User: My target is a Rieske domain-containing protein from Pseudomonadota: MNTERLLCALDDLPDGGSRGMLREGLDDRLCVVRQGDDVFVWLNDCPHEHRPMEYRQDRFLSGDGRHIVCYAHSAHFDIRTGRCFAGPCIGQRLTKVPALVANGKVWIPVELPSIFD

My starting minibinder is: SREERIPVVRRFIAMVEDKIEEYISMLAAGRLGRRERREVERKLAEAIGQAQRLIAGLERLLQ

Predicted starting complex, target first:
């Protein structure tokens, strides 16, 4: 059994954009953001109300592409750190999924960080 | 392929080991309240288990 999962090819991600991954029902479990050769992966779970962040599939970023936005109550998060800097959950963070880019591929561990209770 | 997976698993092991060291340092600093200390101890135990499973996975890849 493998402890690592190939999530996608880097080229599957829009540069400067975002995409949902690991779909369960109508919602994706992961929010994936690409900036050049860097990929940031977060659980799709807004710390304010523990809900998916996107109102439209694959759309996690502000209009200028500079922040992650939870549209339920307009929480804004830093893409690189996951820290909320505007909205109802300032000081809280998205839950990070460790991700590695290697040989044009994006890898994550099969064991994802636990989402609370 | 196995050749691609080995370095990926090694890097995940290193990342989890960094978290383990971070939690050990937090406990050693003695600045946590009782509830916070228990939470960090729980996270440390989870991280150790994850490292052990990743290491077992690496050993399977190296066979």
């Amino acid at each position: 059994m493998n402890t690592e999962r190939l999530l996608c090819a880097l080229d599957d991600l829009p540069d400067g954009g975002s995409r949902g991954m690991l779909r369960e029902g109508l919602d994706d479990r992961l929010c994936v953001v690409r900036q050049g050769d860097d990929v940031f992966v977060w659980l799709n779970d807004c710390p304010h109300e523990h809900r998916p962040m996107e109102y439209r599939q694959d759309r996690f970023l502000s209009g200028d592409g500079r922040h992650i936005v939870c549209y339920a109550h307009s929480a804004h998060f830093d893409i690189r750190t996951g820290r909320c800097f505007a909205g109802p959950c300032i000081g809280q963070r998205l839950t990070k999924v460790p991700a590695l880019v290697a040989n044009g591929k994006v890898w994550i561990p099969v064991e994802l960080p636990s989402i609370f209770d | 392929s196995r050749e691609e997976r080995i370095p990926v698993v090694r890097r995940f092991i290193a990342m989890v080991e960094d978290k383990i060291e971070e939690y050990i340092s937090m406990l050693a600093a003695g600045r946590l309240g009782r509830r916070e200390r228990r939470e960090v101890e729980r996270k440390l135990a989870e991280a150790i288990g994850q490292a052990q499973r990743l290491i077992a996975g690496l050993e399977r890849l190296l066979q």

Where does it sit?

Model: Its first helix lies against target strand residues Glu4, Leu100, Lys105 and Trp107, while its second reaches target loop residues Met1 and Glu111. All structures and binding changes here are computed, not measured in the lab.

User: Is Gln50→Phe worth synthesizing for tighter binding?

Model: Yes, it is predicted to bind better. On the second helix, Gln50 only grazes target Pro109 and Glu111, whereas phenylalanine rests against both and Pro113. Proline rings probably suit its aromatic face. Binder Val16 also gains target Ile115, and binder Glu46 gains target Pro113. This becomes the template, the best design so far, on which substitutions are built.

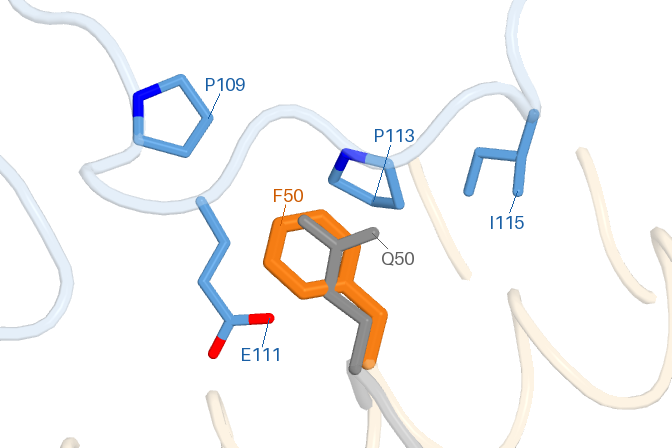
Gln50→Phe, with the old side chain gray, the new orange, and target Pro109, Glu111, Pro113 and Ile115 blue. Dashes in these pictures mark polar contacts in a single prediction; some don't hold up in repeat predictions, and the text doesn't count them.

User: Would Phe12→Ser bind better or worse than the template?

Model: Worse, by prediction. From the first helix, Phe12 nestles among target Glu4, Pro98, Leu100, Trp107, Ile108 and Pro109. Serine holds no lasting contact and the binder sits differently, suggesting that the ring anchors it on this mostly hydrophobic patch.

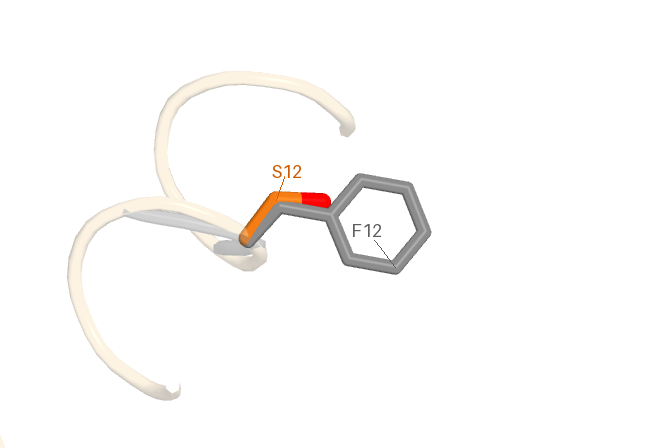
Phe12→Ser, with the old binder overlaid on the new pose.

User: I'm worried Ala47→Asp might wreck binding. Should I be?

Model: Binding is predicted to worsen. Ala47, on the second helix, touches target Ile115; aspartate does not. Binder Val16 and Glu46 lose that isoleucine too, and Glu46 also leaves target Pro113. A carboxylate probably fits poorly in this nonpolar cluster.

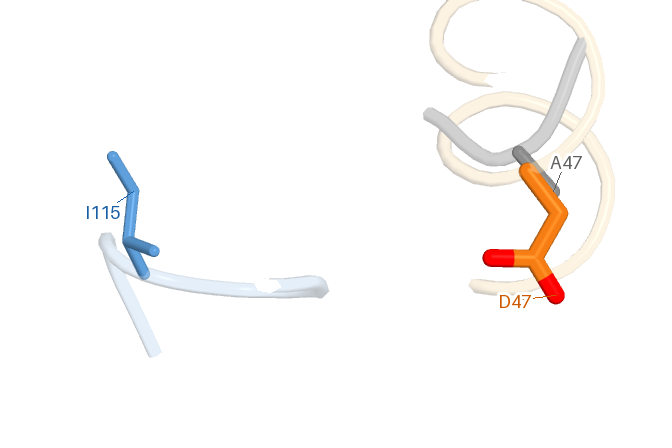
Ala47→Asp beside target Ile115.

User: Pick the word for binding with Glu4→Thr: stronger or weaker?

Model: Weaker, as modelled. Binder Glu4, early in the first helix, touches target Trp107 and forms a salt bridge with target Lys105. Threonine keeps only the tryptophan contact, so the missing charge pair is a likely cause.

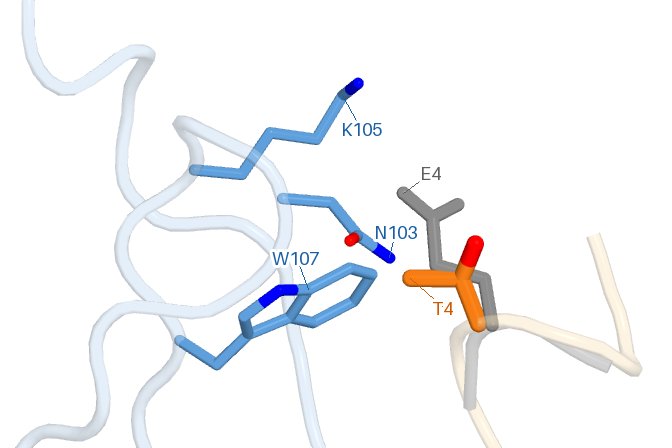
Binder Glu4→Thr with target Asn103, Lys105 and Trp107.

User: Could Arg11→Lys + Phe12→Asn boost affinity?

Model: No, predicted binding falls. Binder Arg11 leans on target Leu100, beside Phe12's patch. Neither replacement keeps a stable contact, and the pose changes. The serine round suggests that losing Phe12 could suffice, but lysine's own effect is unknown.

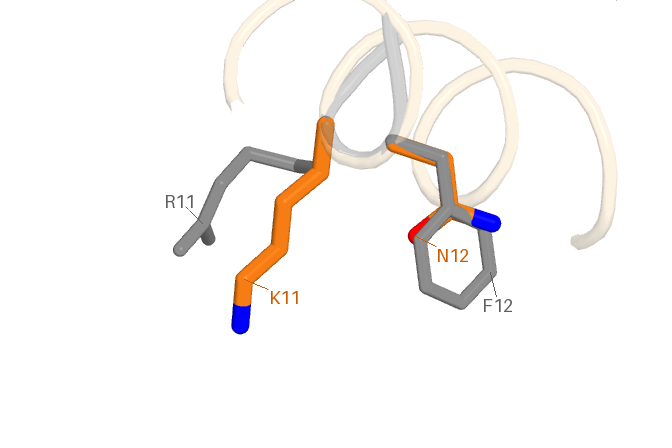
Arg11→Lys + Phe12→Asn, with the old binder overlaid on the new pose.

User: For tighter binding, is Val16→Ala + Phe50→His worth making?

Model: No, it is expected to bind worse. Shortening Val16, on the first helix, removes its contact with target Ile115. Histidine hydrogen-bonds to target Glu111 and keeps Pro113 but loses Pro109. Reduced nonpolar packing at either position could be responsible.

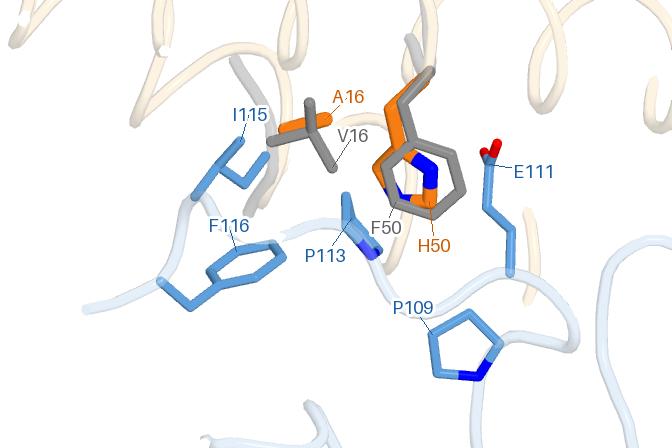
Val16→Ala + Phe50→His with target Pro109, Glu111, Pro113, Ile115 and Phe116.

User: Would Arg53→Phe + Arg60→Gln bind better or worse than the template?

Model: Far worse, in the prediction. Both sit on the second helix. Phenylalanine touches target Thr3, Val110 and Glu111 but cannot keep Arg53's salt bridge to that glutamate. Glutamine preserves Arg60's hydrogen bond to the target Met1 backbone. The lost bridge is a plausible cause, though this round cannot separate the substitutions.

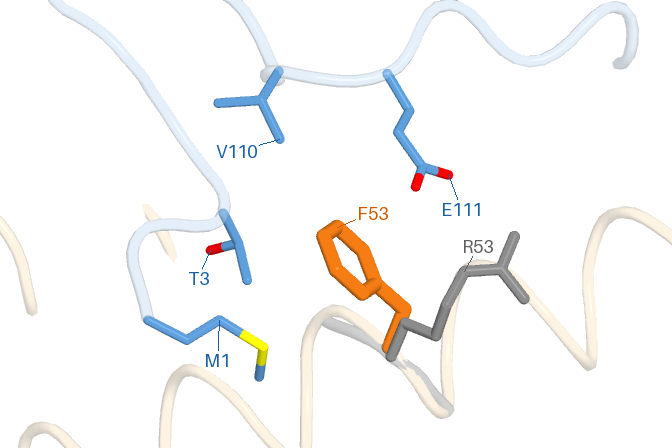
Arg53→Phe with target Met1, Thr3, Val110 and Glu111.

User: Should I worry about Leu54→Lys?

Model: Yes, predicted binding drops sharply. Leu54, on the second helix, rests against target Thr3. Lysine hydrogen-bonds to that residue's backbone and pairs with target Glu4, but binder Arg5 stops packing against that glutamate, and binder Val16 and Lys19 lose target Ile115. The new polar contacts apparently cannot replace leucine's fit.

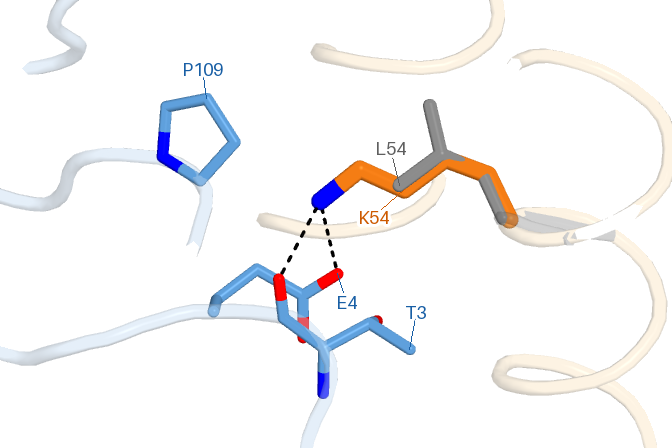
Leu54→Lys with target Thr3, Glu4 and Pro109.

User: Stronger or weaker with Phe50→Ser?

Model: Much weaker, as computed. Phenylalanine spans target Pro109, Glu111 and Pro113, while serine merely brushes the last. New contacts elsewhere with target Ile115 and Phe116 do not compensate, which supports the value of a large nonpolar ring here.

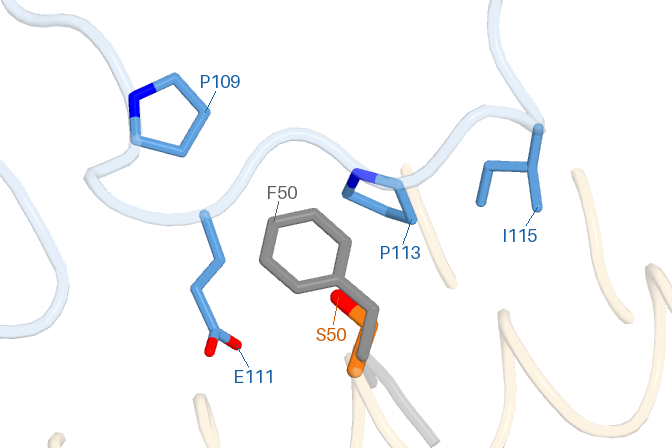
Phe50→Ser with target Pro109, Glu111, Pro113 and Ile115.

User: Could Arg53→Tyr raise affinity?

Model: No, it is predicted to reduce it. Tyrosine lies against target Thr3 and Glu111 without arginine's salt bridge. As with phenylalanine here, a ring seems a poor exchange for a positive charge facing that glutamate.

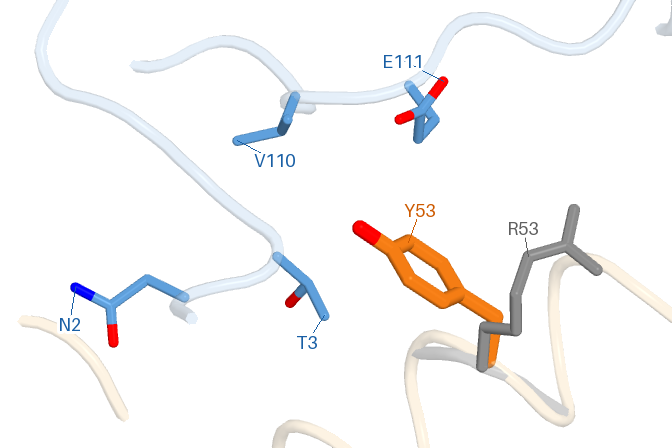
Arg53→Tyr with target Asn2, Thr3, Val110 and Glu111.

User: Is Val16→Thr worth synthesizing?

Model: Likely yes, since predicted binding improves. Valine presses against target Ile115, while the similarly sized, more polar threonine only skims Ile115 and Phe116. Binder Lys19 also loses target Ile115, so the contacts do not explain the gain. Thr16 joins Phe50 in the template.

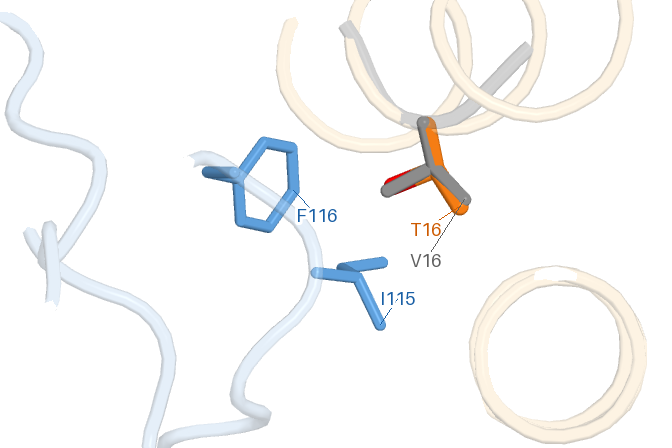
Val16→Thr with target Ile115 and Phe116.

User: Would Arg11→Glu bind better or worse than this template?

Model: Worse, by prediction. Both side chains touch target Leu100, so the contacts offer no explanation. The charge reversal may matter, but that is conjecture.

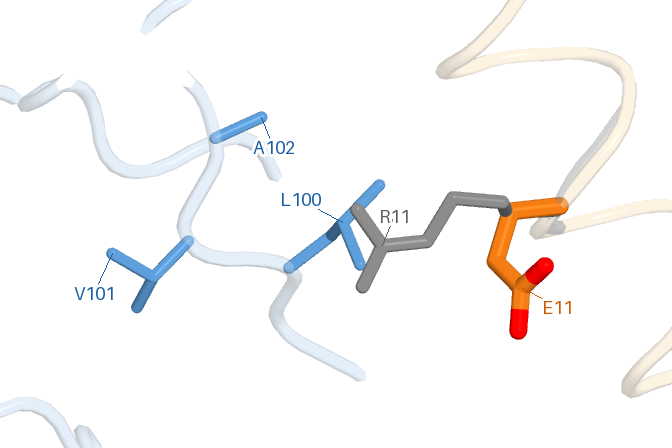
Arg11→Glu with target Leu100, Val101 and Ala102.

User: I'm worried Lys19→Arg + Ala51→Leu might wreck binding. Should I be?

Model: No, the pair is predicted to enhance it. On the first helix, Lys19 touches target Phe116; arginine instead lies against target Ile115 and hydrogen-bonds to its backbone. Binder Lys43 gains a hydrogen bond to target Ser114. Position 51, on the second helix, has no persistent target contact either way, but could act indirectly, so neither substitution earns sole credit. Both enter the template.

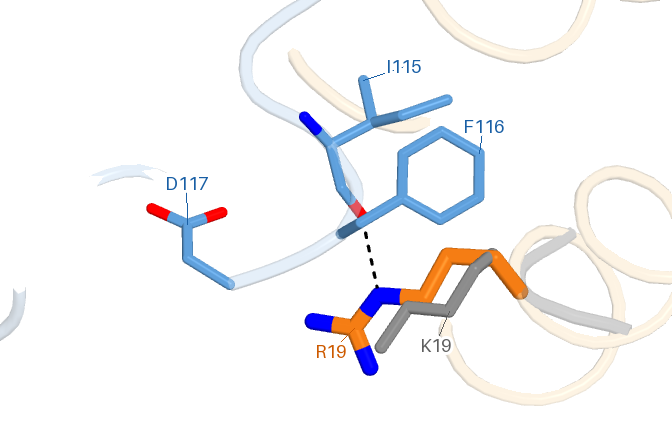
Lys19→Arg with target Ile115, Phe116 and Asp117.

User: Pick the word for Glu46→Arg: stronger or weaker?

Model: Far weaker, as modelled. Glu46, on the second helix, fits against target Pro113 and Ile115 and hydrogen-bonds to the Ser114 backbone. Arginine keeps a backbone bond but loses the packing, and binder Lys43 loses its bonds to that serine. A positive charge one turn from Lys43 may disrupt this network.

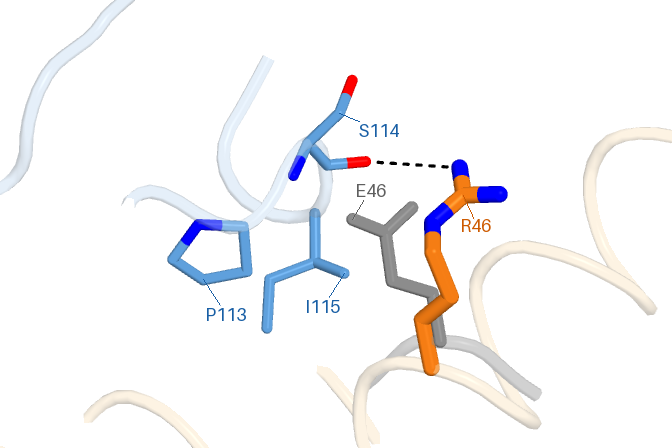
Glu46→Arg with target Pro113, Ser114 and Ile115.

User: Could Glu4→Met boost affinity?

Model: No, computed binding declines. Methionine retains glutamate's packing against target Lys105 and Trp107 but lacks the salt bridge. Together with the threonine round, this suggests that the negative charge matters.

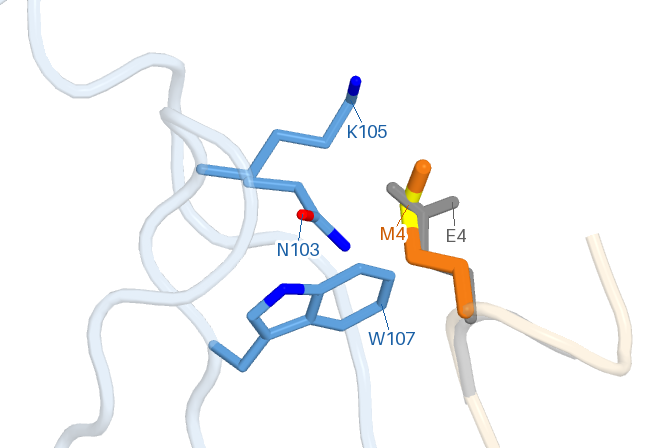
Binder Glu4→Met with target Asn103, Lys105 and Trp107.

User: Is Leu54→Val worth making for tighter binding?

Model: No, it is predicted to bind far worse. In this template leucine only grazes target Thr3, as does valine, so direct contacts do not explain the drop. Binder Val8 loses target Glu4, and binder Arg19 stops packing against target Ile115. Given lysine's result too, leucine may help position the helices.

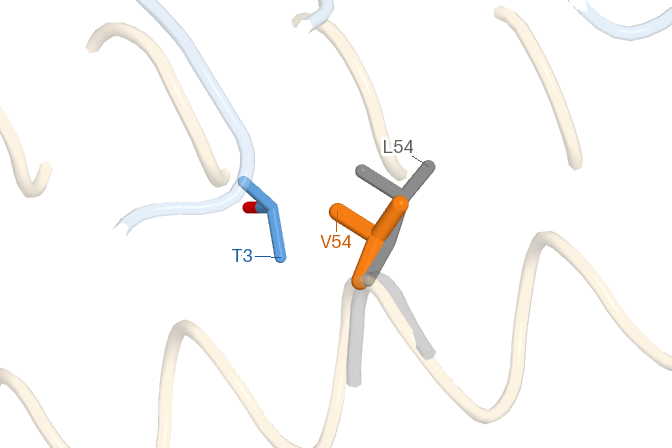
Leu54→Val beside target Thr3.

User: Which design is best overall?

Model: The one carrying Val16→Thr + Lys19→Arg + Gln50→Phe + Ala51→Leu. It is predicted to bind far better than the start, with a confidently modelled interface.

Its sequence is: SREERIPVVRRFIAMTEDRIEEYISMLAAGRLGRRERREVERKLAEAIGFLQRLIAGLERLLQ

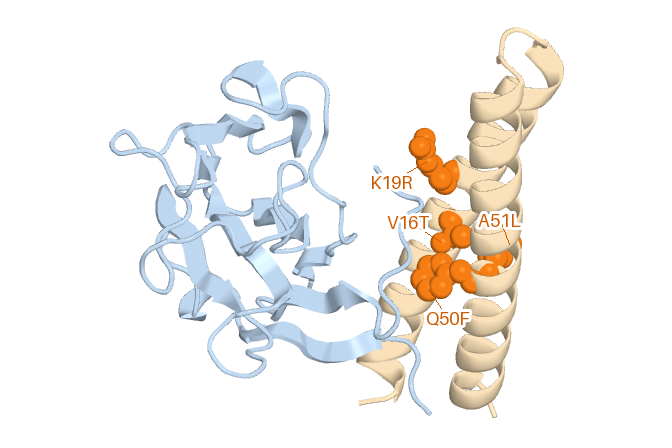
The final complex, with the target pale blue, the binder pale orange and side chains changed from the start as orange spheres.

User: What does this target want from a binder?

Model: The predictions favor two aromatic anchors: Phe12 on the target's hydrophobic patch around Leu100 and Trp107, and Phe50 across target Pro109 and Pro113. They also favor matched charges, with binder Glu4 facing target Lys105 and binder Arg53 facing target Glu111.

Along the target's Pro113 to Asp117 loop, they favor a small Ala47, Thr16, and hydrogen bonds from Lys43, Glu46 and Arg19, the last assessed only alongside Leu51. Binder Arg11 and Leu54 are best kept, although their contacts do not show why.

They disfavor small polar replacements for the anchors, neutral residues at those two salt bridges, aspartate at 47, and charge reversals at 11 or 46.